Reshaping a nanobody against a DUF1579 protein

The target was a DUF1579 domain-containing protein from a Gemmatimonadota bacterium, and the sequence may represent just one domain of it. The site combined strand residues with neighboring loops, offering nonpolar side chains, charged groups and exposed backbone.

Target sequence: MAKSTFRPGPPPKSWTRTYEASGENVKYTDSLVDADGKAEVSEWTGSYDGKDHPFAGSPDYDAQAVKASNPFRATFTLKKAGKVVGTGTRVLSRDGKVMTIRLKLTNAKGQTFNNIRVFEKR

Starting nanobody: EVQLVESGGGLVQAGGSLRLFCAASGFTVSKFFMAWLRQAPGKRREWVALIDKNGKTYYADSVKDRFTISRDNAKNTVSLQMNSLKPEDTAIYFCARLIFLLASLWGQGTQVTVSS

Predicted complex (target, then binder):
């Protein structure tokens, strides 16, 4: 379903992100099966107002702020306990069928990595 | 309470022009990315024109230089001027409110038919 570049560690067996829009809010749920077959679910609900909104289901961050600079590009900041732990961009192809996410993150173990995630709209 | 209502569709000869209107209620159009999408028979719905919060416009390649999206903040409307129409522009046209290309609201659509 989704195409992603993973560093470090092996890529997951599957990764599906589902988006729902309601009012001024966007909710998305990530459903991931890692390389060992373990299921992980995380979710976020918020508006793209540049303000922090709670993030559930991750050991590495508990809040995300998203701001869309134009219809095809958004930037985001991830925090843990008020401290910035990650930043990145989400870019959509002009036809809206491909989303590329670039993320720089420091995880709970203090490791810093860059991740490129590519999702195709089904 | 929150809605979009399209109007202005109809039958037009190839080479002709038509202007579509989208009236919004319950929200302010200038605070969102607004778009026109279309769905031709047997085809998937595709976006054709977008206007962002700053008034910058974006067009699909198939309609660039022929279609113009505009916004009237005083009337809370969005419109689509369609010039040099072709039979392949025949479709149901939808006005939509977007959050990062996700349609959070759209109308019932208005039919545009271009005869040769």
């Amino acid at each position: 379903m989704a195409k992603s570049t993973f560093r470090p560690g092996p890529p997951p067996k599957s990764w599906t992100r589902t988006y729902e829009a309601s009012g001024e809010n966007v909710k998305y749920t990530d459903s991931l099966v890692d390389a060992d077959g373990k299921a992980e679910v995380s979710e976020w609900t918020g508006s793209y107002d540049g303000k922090d909104h709670p993030f559930a289901g991750s050991p590495d961050y508990d809040a995300q702020a998203v701001k869309a600079s134009n219809p095809f590009r958004a930037t985001f900041t991830l925090k843990k306990a008020g401290k910035v732990v990650g930043t990145g961009t989400r870019v959509l192809s002009r036809d809206g069928k491909v989303m590329t996410i670039r993320l720089k993150l420091t995880n709970a173990k203090g490791q810093t990595f860059n991740n490129i995630r590519v999702f195709e709209k089904r | 309470e929150v809605q979009l209502v399209e109007s202005g569709g109809g039958l037009v000869q190839a080479g002709g022009s038509l202007r579509l209107f989208c009236a919004a209620s319950g929200f302010t159009v200038s605070k969102f990315f607004m778009a026109w999408l279309r769905q031709a028979p047997g085809k998937r719905r595709e976006w054709v024109a977008l206007i962002d919060k700053n008034g910058k416009t974006y067009y699909a390649d198939s309609v660039k230089d022929r279609f113009t999206i505009s916004r009237d903040n005083a009337k809370n409307t969005v419109s689509l001027q369609m010039n040099s129409l072709k039979p392949e522009d025949t479709a149901i046209y939808f006005c939509a409110r977007l959050i990062f290309l996700l349609a959070s609201l759209w109308g019932q659509g208005t039919q545009v038919t271009v005869s040769s």

Residues are numbered sequentially along each chain, not by an antibody scheme. Every structure and effect described here is a model's prediction, plausible but untested by experiment. All mutations were in the nanobody, and each step was compared with the template, the best design up to that point.

Step 1. We began in CDR2 with Y58L, which gave a poorer predicted binder. The tyrosine had rested against the target's P71 and F72, and with leucine the model could not place the nanobody reliably. Aromatic rings stack well on proline and phenylalanine, so leucine probably supplied too little flat surface.

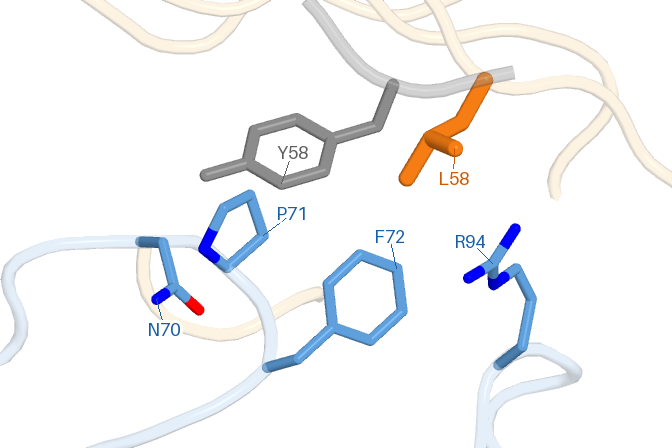
Y58L near target N70, P71, F72 and R94, with the old side chain in gray, the new in orange and target residues in blue. These views use one predicted model apiece and draw its polar contacts as dashes; some don't hold up in repeat predictions, and the text doesn't count them.

Step 2. Combining L50Q and Y58L in CDR2 with F100H in CDR3 made a far poorer predicted binder, with no trustworthy pose. All three original residues had touched target P71 and F72, and F100 also reached Y48, R73, A74, R90 and L92. Adding polar groups to this largely nonpolar contact was plausibly costly, though the blame could not be apportioned.

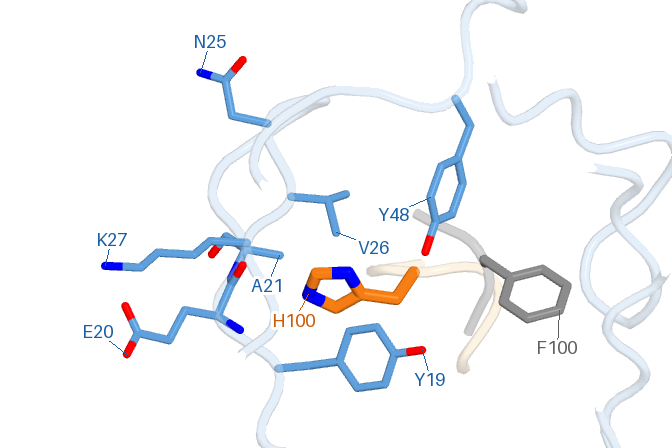
F100H with target Y19, A21, V26 and Y48.

Step 3. F100W on its own was neither a better nor a poorer predicted binder. Tryptophan met the same target residues as phenylalanine, including Y48, F72 and L92. The larger ring was accommodated but found no new partners, and the template stayed.

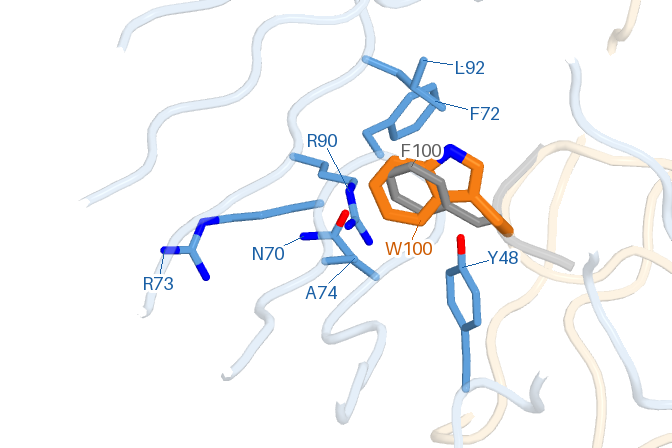
F100W with target Y48, F72, R73, A74, R90 and L92.

Step 4. Next door in CDR3, I99P produced a poorer predicted binder. Isoleucine had lain against target E24, V26 and Y48; the variant's placement was uncertain. Proline has less reach and restricts the backbone, and either could have disturbed the loop.

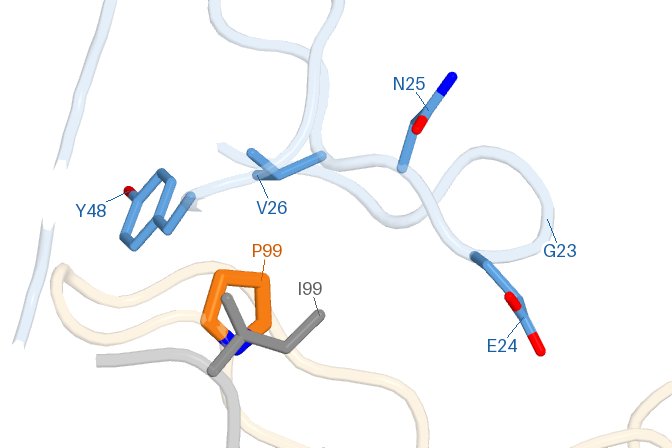
I99P with target E24, V26 and Y48.

Step 5. In CDR1, F32L also yielded a poorer predicted binder. The phenylalanine had leaned on target E24, while the leucine variant had no dependable pose. That modest contact did little to explain the result.

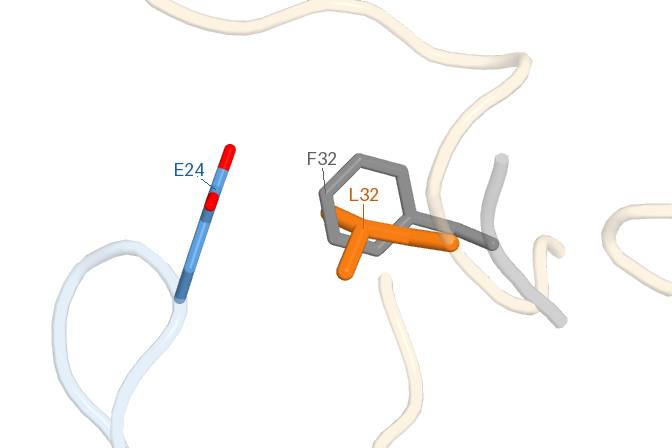
F32L with target E24.

Step 6. With Y58G, the nanobody became a far poorer predicted binder, and its position was unresolved. Glycine removed the whole side chain that had covered target P71 and F72 and made the backbone more flexible, which may be why it fared worse than leucine.

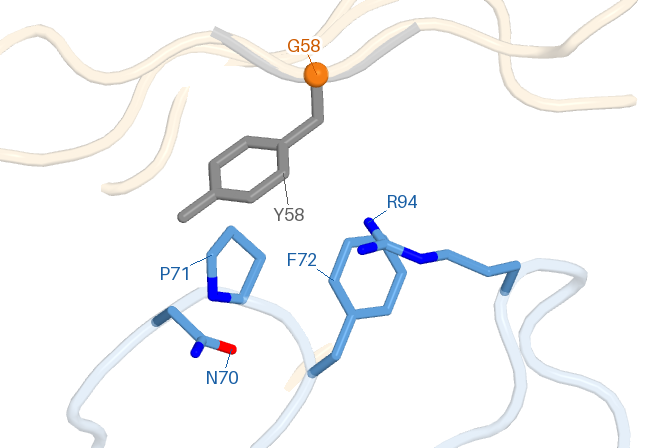
Y58G laid onto the earlier design's pose, with target N70, P71, F72 and R94.

Step 7. Y58H was a poorer predicted binder too, again without a convincing pose. Histidine offered target P71 and F72 a ring, but a smaller, more polar one. Together, the three replacements suggested that this spot favored tyrosine's broad aromatic face.

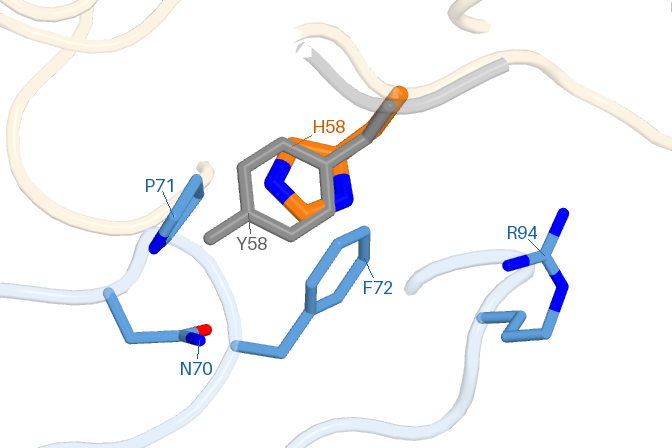
Y58H with target N70, P71, F72 and R94.

Step 8. F33D in CDR1, L50I in CDR2 and R97K in CDR3 together gave a better predicted binder, which became the template. F33 had touched target A68, N70 and P71, whereas D33 touched only P71. I50 kept leucine's contacts with P71 and F72. K97 traded arginine's hydrogen bond to the G23 backbone for a salt bridge with target E24.

Elsewhere, the nanobody's F100 left P71, L101 formed a backbone-to-backbone hydrogen bond with P71, and framework R44 bonded to the target's R122 backbone, although it also neared the like-charged K121. The new polar pairings may have helped, but no single mutation could be credited.

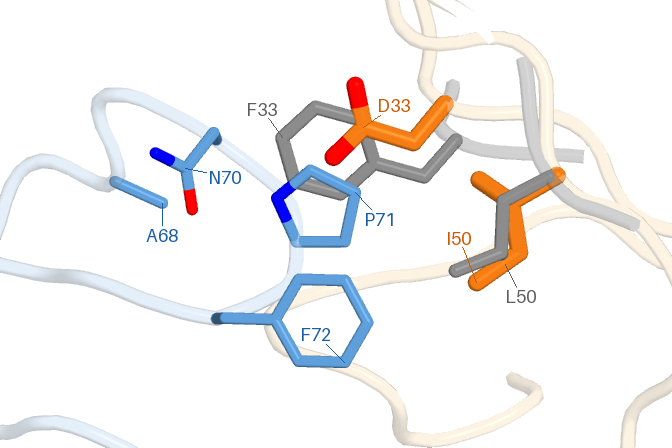
F33D and L50I with target A68, N70, P71 and F72.

Step 9. D33M resulted in a poorer predicted binder. Methionine reached target N70 as well as P71, and the nanobody's F100 and L101 gained side-chain contact with P71. However, L101 lost its backbone hydrogen bond there, I50 left F72, and D52 left P71. The longer side chain seemed to gain contact at the expense of its neighbors' fit.

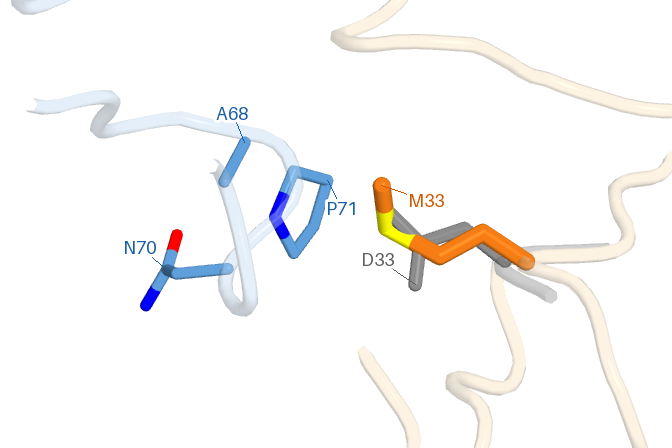
D33M with target A68, N70 and P71.

Step 10. Tried on this template, I99P made a far poorer predicted binder. Isoleucine's contacts with target E24, V26 and Y48 again gave way to an uncertain pose, so proline appeared to suit this part of CDR3 in neither background.

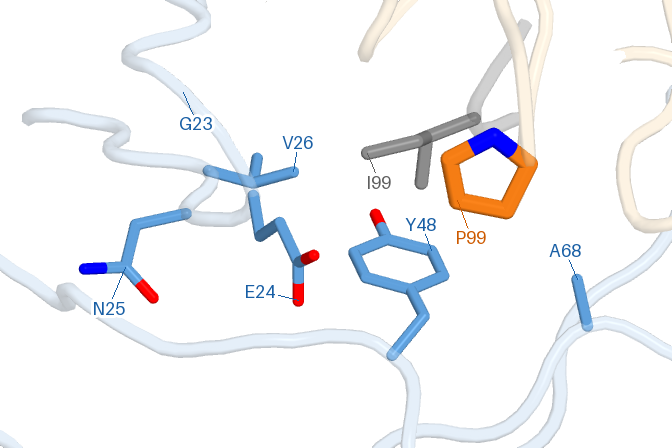
I99P with target E24, V26, Y48 and A68.

Step 11. A poorer predicted binder came from D33A. Alanine only grazed target P71, which aspartate had contacted, and the nanobody's R44 moved away from the like-charged K121. With both a longer and a shorter uncharged residue falling behind, aspartate's size or polarity probably mattered, though the contacts did not show which.

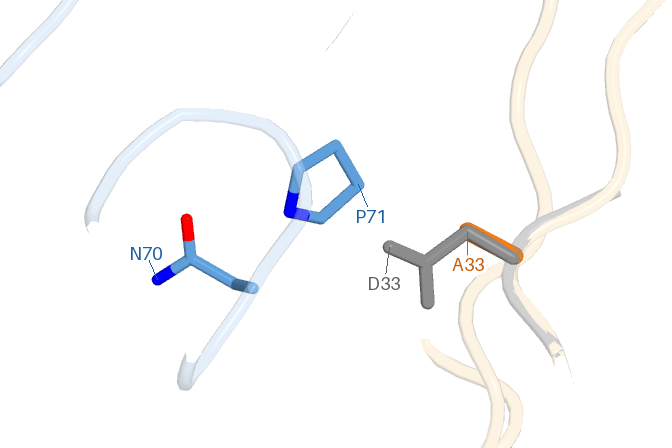
D33A with target N70 and P71.

Step 12. The trio D33E, I50K and I99V was a far poorer predicted binder that the model could not position with confidence. The mutations lengthened the acid beside target P71, put a charge where I50 had met P71 and F72, and shortened the side chain against E24, V26 and Y48. Burying lysine was a plausible problem, but it was not tested alone.

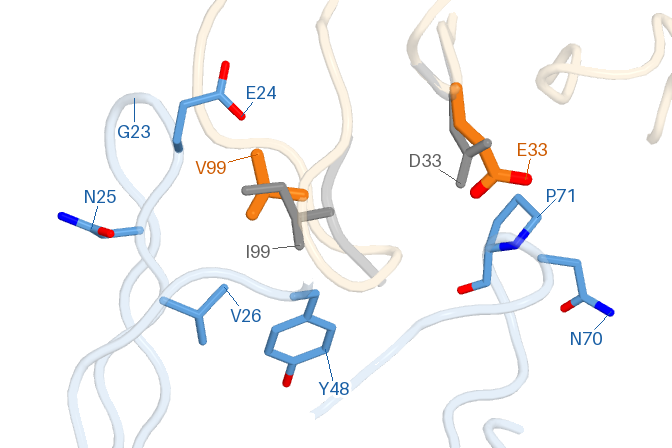
I99V and D33E laid onto the earlier design's pose, with target E24, V26, Y48, N70 and P71.

Step 13. F100W returned, this time giving a better predicted binder and a new template. Tryptophan kept phenylalanine's contacts with target Y48, F72, R73, A74, R90 and L92, added Y19, A68 and M99, and hydrogen-bonded to the F72 backbone. Since the same mutation had been neutral in step 3, the changes from step 8 had presumably positioned the larger ring to fill more of this pocket.

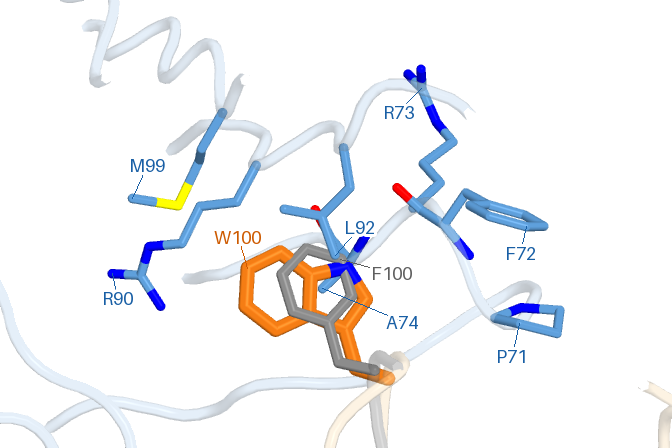
F100W with target P71, F72, R73, A74, R90, L92 and M99.

Step 14. A103P, in CDR3, left an equally good predicted binder and was not kept. Like alanine, proline only brushed target A21. The nanobody's K97 gained a hydrogen bond to the G23 backbone, with no clear overall benefit.

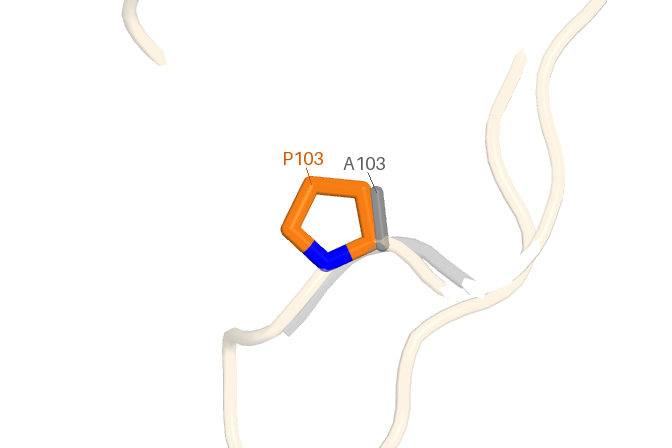
A103P, with no target residue close enough to be drawn.

Step 15. At the same position, A103M gave a far poorer predicted binder. Methionine also made only glancing contact with target A21, but the nanobody's D33 left P71, I99 left Y48, and W100 lost its hydrogen bond to F72. The added bulk may have acted indirectly, by shifting CDR3.

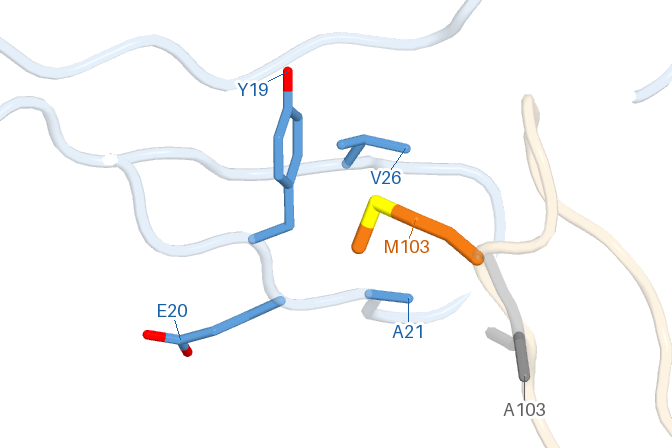
A103M with target Y19, E20, A21 and V26, the old binder laid onto the new pose.

Step 16. I50V and K53E in CDR2, joined by S104R in CDR3, produced a far poorer predicted binder with no reliable placement. I50 had touched target P71, and K53 had skimmed A68. S104 had nestled against A21 and S22 and hydrogen-bonded to the G23 backbone. Arginine might have crowded that close fit, though the shorter valine or reversed charge could also have contributed.

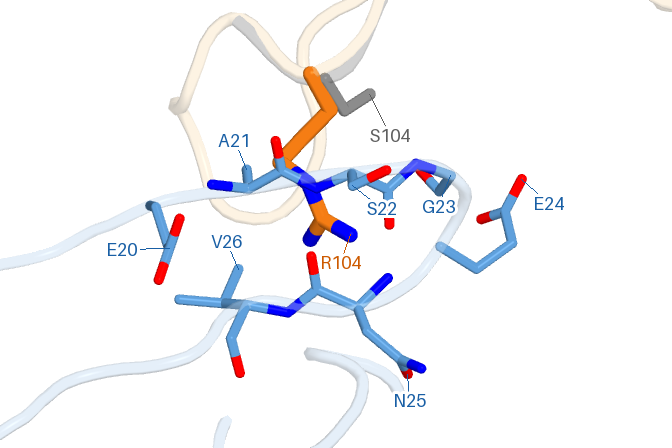
S104R laid onto the earlier design's pose, with target A21, S22, G23 and E24.

Step 17. Three CDR3 mutations, K97N, I99Y and S104H, likewise made a far poorer predicted binder, its pose in doubt. Asparagine could not preserve the salt bridge with target E24. Meanwhile, rings replaced the isoleucine against V26 and Y48 and the serine beside G23. Lost charge and crowding were both possible causes.

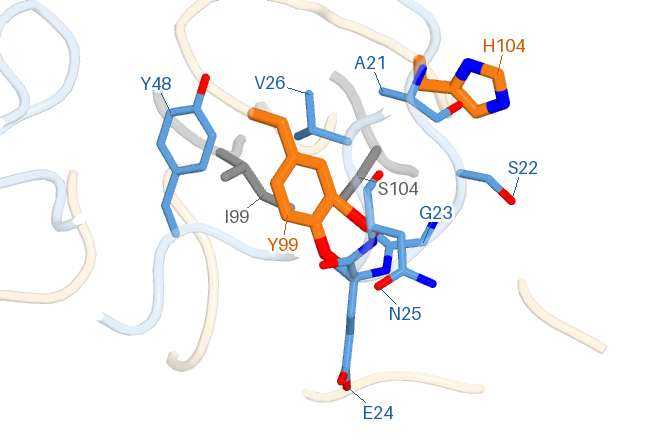
I99Y and S104H with target A21, S22, G23, E24, V26 and Y48.

Step 18. Back in CDR1, F32E delivered a better predicted binder and was carried forward. Phenylalanine had by now been making little contact with target E24, and glutamate put a like charge near it, which would ordinarily be unfavorable. The nanobody's K97 gained a hydrogen bond to the G23 backbone, while D33 lost its P71 contact and W100 its bond to F72. These contacts did not explain the gain, especially as the same K97 bond had brought no clear benefit in step 14.

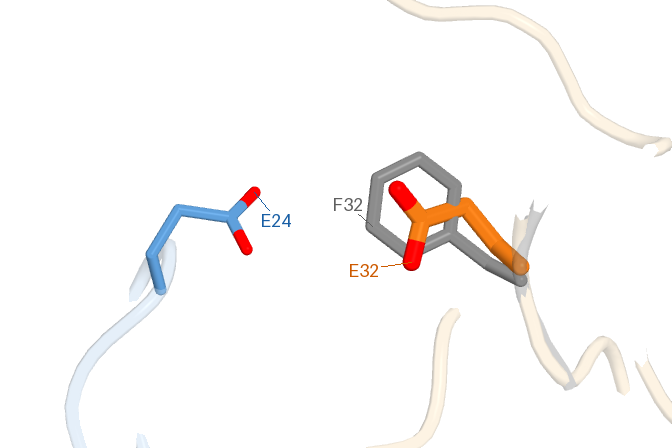
F32E with target E24.

Step 19. A103L turned out a far poorer predicted binder. Leucine, like alanine, scarcely met target A21, and the nanobody's W100 lost contact with A68. Alongside methionine and proline, this suggested that position 103 tolerated only compact residues, perhaps to preserve the loop's shape.

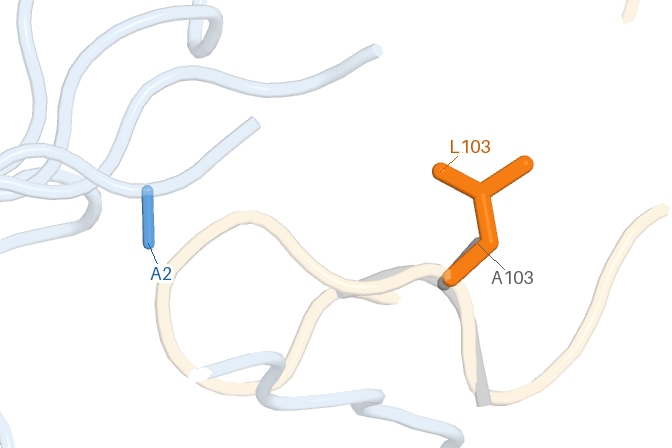
A103L with target A2.

The best design overall was the template from step 18, carrying F32E, F33D, L50I, R97K and F100W. It was a far better predicted binder than the starting nanobody, and its interface was modelled with confidence.

Final nanobody: EVQLVESGGGLVQAGGSLRLFCAASGFTVSKEDMAWLRQAPGKRREWVAIIDKNGKTYYADSVKDRFTISRDNAKNTVSLQMNSLKPEDTAIYFCAKLIWLLASLWGQGTQVTVSS

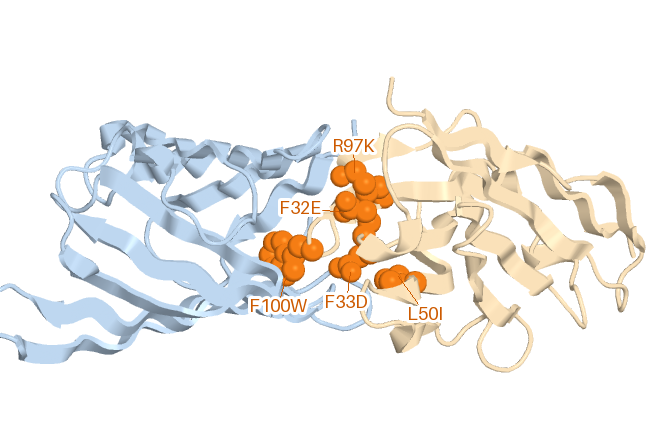
The final complex, with the target in pale blue, the nanobody in pale orange and side chains that differ from the start as orange spheres.

So what did this target want? The predictions favored a hydrophobic CDR3 center: a large aromatic at nanobody position 100, ideally tryptophan in the right surroundings, flanked by I99 against target V26 and Y48, L101 against F72 and L92, and L102 against Y19, A21 and V26. They also favored nonpolar cover for target P71 and F72, supplied by the nanobody's aromatic Y58 and aliphatic I50, with framework W47 on F72 and R94.

Around that core, the preferred design had a positive K97 paired with target E24 and a small, polar S104 bonded to the G23 backbone, although neither was tested alone. Acidic residues were favored at nanobody positions 32 and 33, for reasons that remained unclear. The predictions argued against replacing Y58 with smaller residues, putting proline at 99 or adding bulk at 103. More tentatively, since the evidence came from combined mutations, they discouraged polar or charged residues at 50, histidine at 100 and large side chains at 104.